A lone arginine stands out among the many aromatic and aliphatic side chains at the binding site of this target, a DUF4878 domain-containing protein from a Gammaproteobacteria bacterium. The sequence shown may be just one domain of the protein.

Target sequence: MKKTITLLMILVVSGLAYASNNPSDIIFNYYDALNIGDYKKAYSYLSQERKSVIKENEYVSFHEKAPYKEVYDQFIKYELIKEAILEDTAILELKTKIPAQSIILPIFYSASYMETDTPAGKEELSKFVKKRLKEIGKDVPILYVYGDIVVNMVKENGEWKLAKNKDPQ

Starting minibinder, 77 residues: MKVKVSVEYEDEEFAALVLKIDIGEDLSEEDRKKALELLEKYEKSKDPEEREKLLDQIAVVVYTPPFRRFANRRLKY

Folding the sequences together gives this model.
Amino acid sequence: MKKTITLLMILVVSGLAYASNNPSDIIFNYYDALNIGDYKKAYSYLSQERKSVIKENEYVSFHEKAPYKEVYDQFIKYELIKEAILEDTAILELKTKIPAQSIILPIFYSASYMETDTPAGKEELSKFVKKRLKEIGKDVPILYVYGDIVVNMVKENGEWKLAKNKDPQ
Amino acid sequence: MKVKVSVEYEDEEFAALVLKIDIGEDLSEEDRKKALELLEKYEKSKDPEEREKLLDQIAVVVYTPPFRRFANRRLKY
């Protein structure tokens, strides 16, 4: 009974990553993969058109460049605003929220002495940043910046994938 | 990519200070000039609704370029 429940929870989590019928579930799985540094998993959510532009190893390398990325990404919040599905295409509007640059970047710069290329180092950096944000927040409110981002998605072989965004202009 | 930027704050004076600090070297000359012009209008205004609109306008100028770069990096590849 207890082991069966554990297996079900593991399968449910894994199933949500691969078996979702909703574009919004896939976009949040994509961002979760980016946030924890699982760039191979993130790549698997890209449409064939996007994969034709960049190989998996190049995609992984592109995302691994910033030493603070996995910790910084934990402070990014996403909220689904709208989801419009038409057959095998979808358009999602997401509200993305982060602390203002003058609040967050100095904290990361003050931590530049930390070694962050190990899991332990990344955890230490995360604790340091969270502690500093709490300390600042005690005295003054933290200013947040947010933006609405449009994401295009396409269904391929029964699975929703992140389509190429044509227009950041 | 369409980017619509705004700010969330509880303290107007603190928000204005943070926005002023974030008018920095990362902005183009044109964007910096625009942000400073809006900031001057904000500092002279006594109308609470106008002040709120001006803060939003400053935020759009200051934060749209860096937010667009961040969003492109996460969505383009």

Every structure and outcome here comes from computation, and none from measurement. At the start, the binder's N-terminal segment lies along the target strand from Y144 to D148, with backbone hydrogen bonds between them. The binder's first helix meets the target around S102 and P141, while its third helix and tail reach toward the target's R50, F62 and D73. Each step makes one mutation in the current lead, the best design so far, and is judged against it.

Does P66Q improve complementarity with the target? Yes, predicted binding improves greatly. The proline, in the binder's third helix, only grazes the target's Q101, whereas glutamine packs against it. The longer side chain probably fills this polar spot better, and restoring a backbone NH may also suit the helix. A few contacts elsewhere disappear, including the backbone hydrogen bond from binder K4 to target D148. P66Q is carried forward.

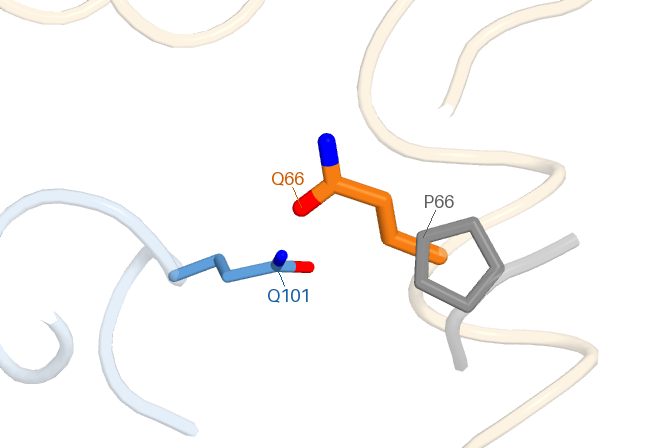
P66Q beside the target's Q101, with the old side chain in gray, the new one in orange and target residues in blue. These views use one predicted model apiece and draw its polar contacts as dashes; the description keeps to bonds found in a majority of the models.

Does E8F impair binding to the target? Yes, predicted binding is severely impaired. In the binder's N-terminal segment, E8 forms a salt bridge with the target's K97, packs on and hydrogen-bonds to Y146, and pairs its backbone with Y144. Phenylalanine yields no reliable model of the complex, so there are no new contacts to compare. A rigid, nonpolar ring may be a poor fit beside the target's lysines. The current lead stays.

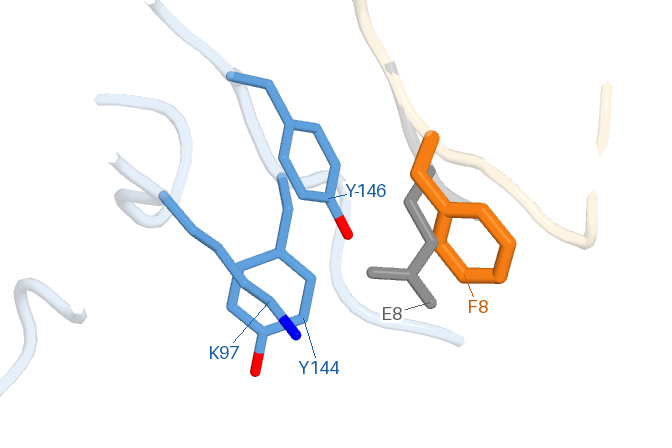
E8F with the target's K97, Y144 and Y146.

Does E25Q compromise recognition of the target? No, predicted recognition is about the same. This residue sits in a binder loop and, as either acid or amide, only brushes the target's Q101 and L105. Its charge seems to matter little at the rim of the site. Elsewhere, binder F70 gains packing on target Y78, while binder F14 loses it on target I103 and V140. The mutation is not kept.

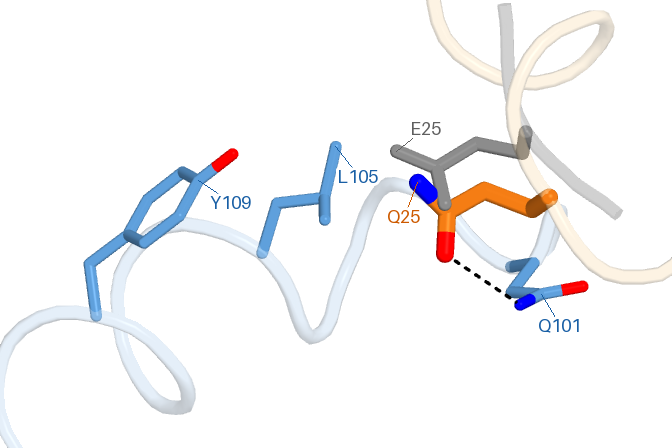
E25Q near the target's Q101, L105 and Y109.

Does I21S damage the interface? No, it is predicted to benefit binding. Isoleucine in the binder's first helix packs on the target's S102, which serine hardly reaches. Binder M1 also loses its packing on target P168. Lost contacts do not explain a gain, though a small polar residue may be more comfortable than a bulky hydrophobic one beside the target's hydroxyl. I21S joins P66Q in the current lead.

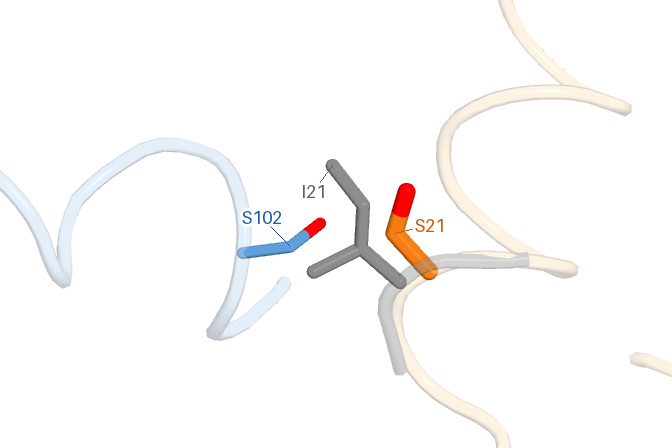
I21S next to the target's S102.

What does Y63E do to affinity for the target? It sharply reduces predicted affinity. The tyrosine, in the binder's third helix, rests on the target's A100, L143 and V145. Glutamate still touches A100 and V145 and adds a hydrogen bond to the backbone of Q101, but loses L143. The likely problem is that a charged group replaces a broad ring on a nonpolar patch, a cost the new bond cannot repay. The current lead keeps Y63.

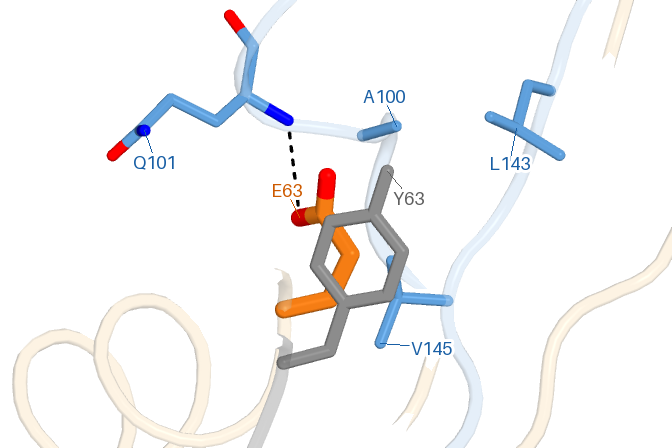
Y63E with the target's A100, Q101, L143 and V145.

Does D22E improve the fit with the target? No, predicted binding worsens. From the binder's first helix, D22 packs on the target's S102 and hydrogen-bonds to both its side chain and its backbone. Glutamate preserves all of this, and binder S21 even gains a hydrogen bond to S102, so the contacts leave the decline unexplained. Perhaps the longer, more flexible side chain pays more to hold the same arrangement. Aspartate stays.

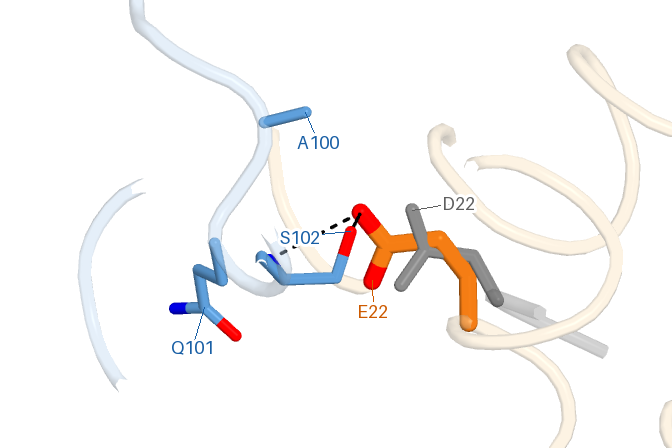
D22E beside the target's A100, Q101 and S102.

Does V5I impair binding to the target? Yes, predicted binding is impaired. Both valine and isoleucine pack on the target's V145 from the binder's N-terminal segment, and binder L19 gains a contact with target L143. Nothing in these contacts accounts for the loss, although the extra carbon may be awkward where the chains run close together. The mutation is dropped.

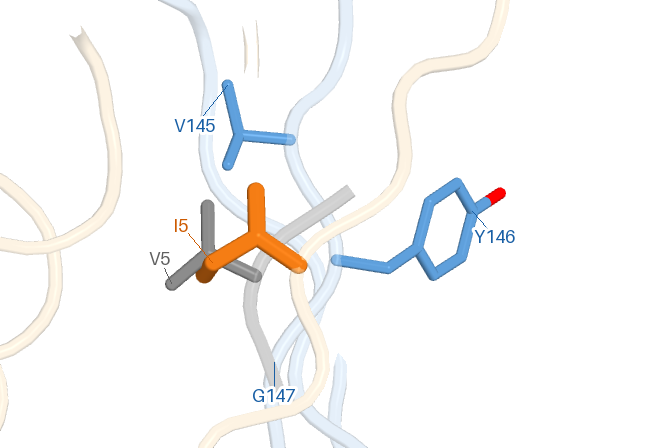
V5I along the target's V145, Y146 and G147.

Does R74P compromise recognition of the target? Yes, predicted recognition is compromised. Near the end of the binder's third helix, R74 packs on the target's L34, forms a salt bridge with D73 and hydrogen-bonds to Y78. Proline trades these for packing on the target's Y31 and a backbone hydrogen bond to Y30, and other contacts from this end of the binder shift too. Losing a long, charged side chain matched to an acid probably explains the decline, and proline may also strain the helix. The current lead retains R74.

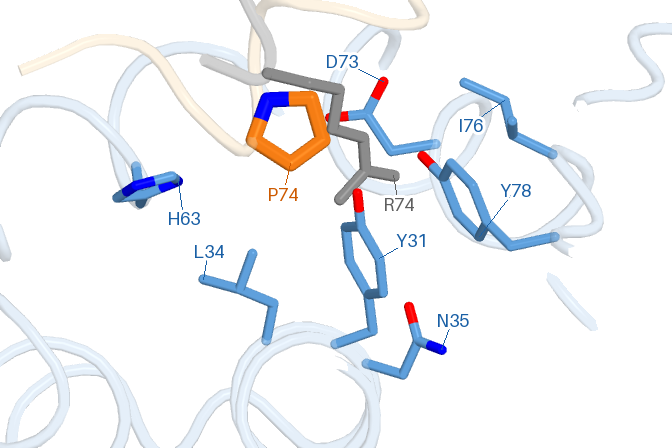
R74P among target residues including Y31, L34, D73 and Y78.

Does D22S damage the interface? Yes, binding is expected to suffer. Serine in this first-helix position keeps a hydrogen bond to the target's S102, but loses aspartate's packing and its bond to that residue's backbone. Elsewhere, binder Y63 and L75 gain hydrogen bonds to target S102 and N165, respectively, while binder R74 loses its bond to target Y78. Since glutamate also does worse, the position appears to favor aspartate's particular combination of reach and charge. D22 remains.

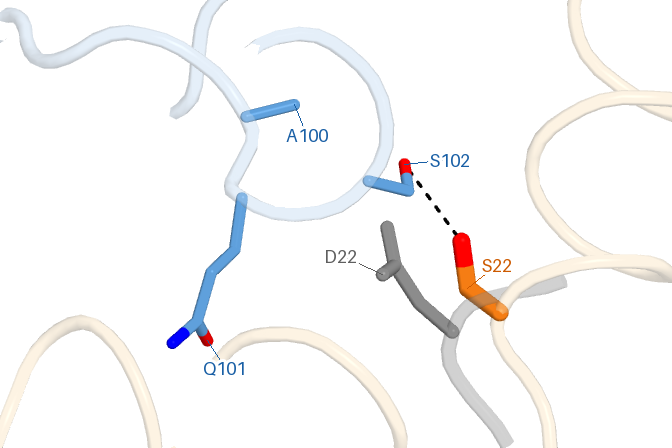
D22S with the target's A100, Q101 and S102.

What does A71N do to affinity for the target? It leaves predicted affinity about where it is. Alanine in the binder's third helix scarcely meets the target's I149, while asparagine packs on it. Nearby changes run both ways: binder R73, R74 and L75 gain contacts, while F70 and Y77 lose some. These may cancel out, and a polar amide probably gains little from touching isoleucine. The current lead is unchanged.

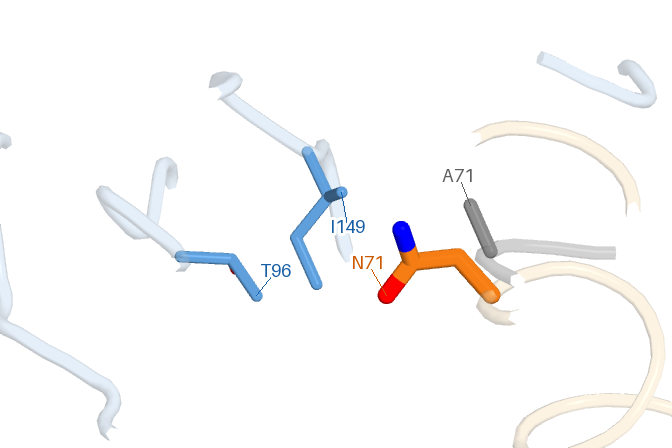
A71N near the target's T96 and I149.

Does F14Y improve complementarity with the target? No, predicted binding is essentially unchanged. In the current lead, this phenylalanine in the binder's first helix packs on the target's P141. Tyrosine keeps that contact, adds packing on V140 and hydrogen-bonds to the P141 backbone. Either ring seems to serve, perhaps because the new bond only replaces one the hydroxyl could make with water. The mutation is not carried forward.

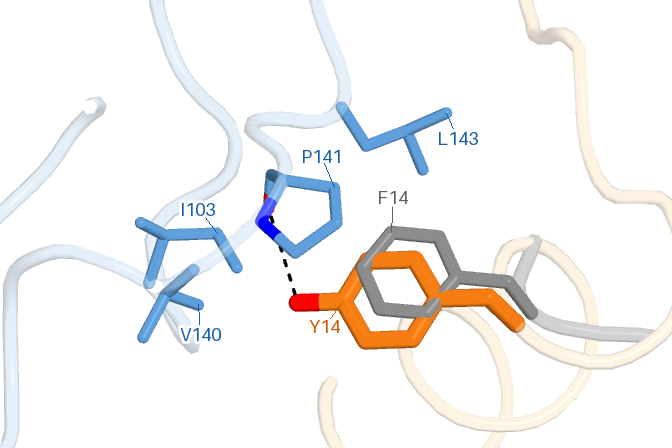
F14Y with the target's I103, V140, P141 and L143.

Does K76R impair binding to the target? No, predicted binding is left more or less intact. Lysine at the end of the binder's third helix makes only glancing contact with the target's R50, whereas arginine packs on the target's F62. A guanidinium group can lie well against an aromatic ring, but here it brings no clear advantage. The current lead keeps its lysine.

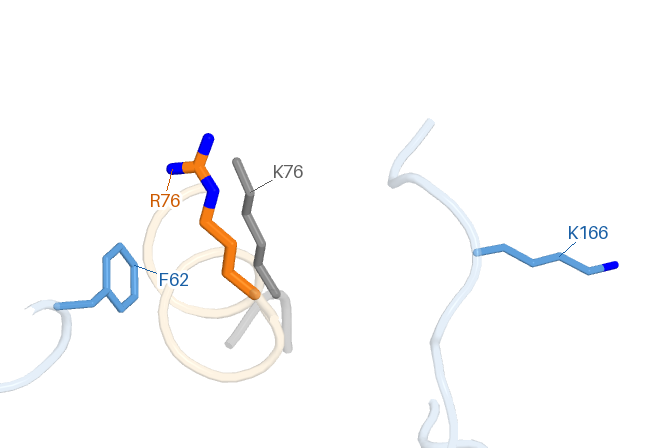
K76R near the target's F62 and K166.

Does L75D compromise recognition of the target? No, predicted recognition improves. In the current lead, this third-helix leucine only skims the target's Y31, R50, V150, V151 and N165. Aspartate forms a salt bridge with R50 and a hydrogen bond with N165. Binder A71 and N72 also gain contacts at the target's C-terminal end, around P168 and Q169, though binder F70 loses its packing on target T96. A loosely placed hydrophobic residue appears to be worth less than an acid that complements its polar neighbors. L75D enters the current lead alongside P66Q and I21S.

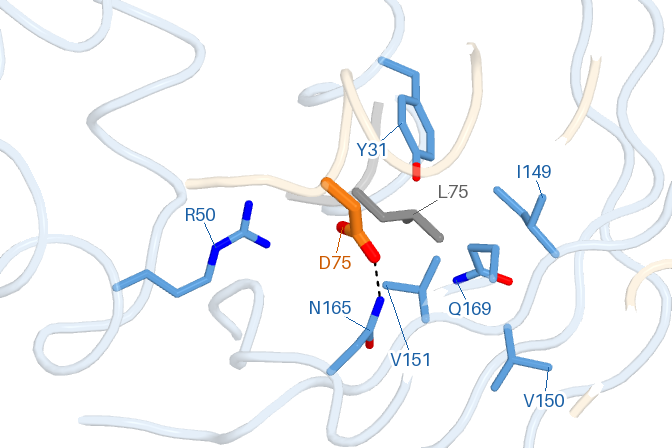
L75D among target residues including Y31, R50, V151 and N165.

Does E8K damage the interface? No, it is predicted to benefit binding. By this step, E8 in the binder's N-terminal segment packs on the target's Y146 but no longer has its salt bridge. Lysine keeps the packing and brings its positive charge close to the target's K95, which would normally be unfavorable. Binder V18 gains a contact with target I103, but the contacts offer no clear explanation for the improvement. Considering phenylalanine too, the position may prefer a flexible side chain with a polar tip. E8K is carried forward.

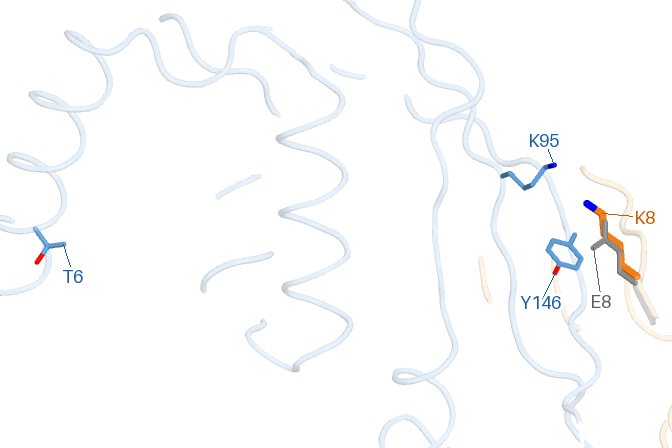
E8K with the target's T6, K95 and Y146.

What does F67V do to affinity for the target? It reduces predicted affinity. From the binder's third helix, F67 spreads across the target's T96, I98, G147 and I149, while valine reaches only G147. Binder F70 also loses its packing on target I98, and binder R73 its hydrogen bond to the backbone of target F62. Binder K4, K8 and R74 gain backbone hydrogen bonds and K8 no longer lies close to target K95, but these do not compensate. A large ring probably fills the space above the target's glycine in a way valine cannot. The mutation is not kept.

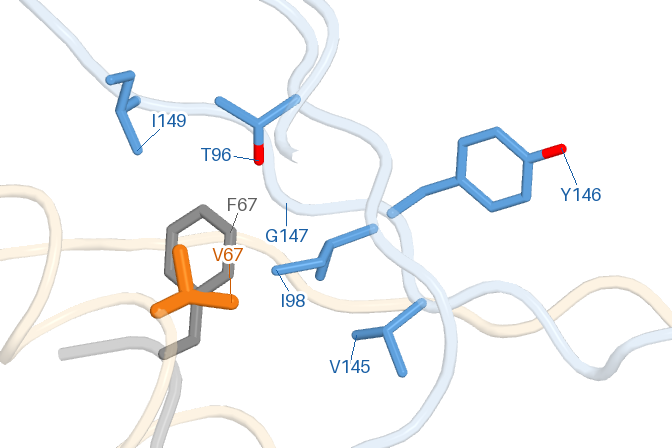
F67V over target residues including T96, I98, G147 and I149.

The best design overall combines P66Q, I21S, L75D and E8K. Its predicted binding is far better than that of the starting design, and its interface is modelled with confidence.

Final sequence: MKVKVSVKYEDEEFAALVLKSDIGEDLSEEDRKKALELLEKYEKSKDPEEREKLLDQIAVVVYTPQFRRFANRRDKY

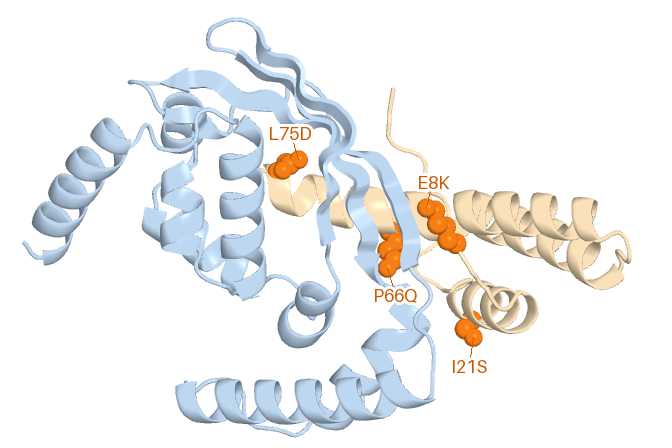
The whole final complex, with the target in pale blue, the binder in pale orange and the side chains that differ from the start as orange spheres.

The predictions favor a binder that runs along the target strand around Y146 and covers the neighboring nonpolar surface with aromatic rings: Y63 on the target's A100, L143 and V145, and F67 on its T96, I98, G147 and I149. At binder position 14, either phenylalanine or tyrosine suits the target's P141. Around this core they favor well-matched polar residues, with binder D22 at target S102, Q66 at target Q101, R74 at target D73 and Y78, and D75 near target R50 and N165. In the final model D75 keeps its hydrogen bond to N165 but not the salt bridge, so that charge pair is less certain.

The predictions also prefer serine to isoleucine at binder position 21, valine to isoleucine at 5, and lysine to glutamate at 8, for less evident reasons. Binder positions 25, 71 and 76 tolerate the substitutions tried. The changes to avoid in the binder are phenylalanine at 8, an acid at 63, a small side chain at 67, proline at 66 or 74, and either glutamate or serine in place of D22.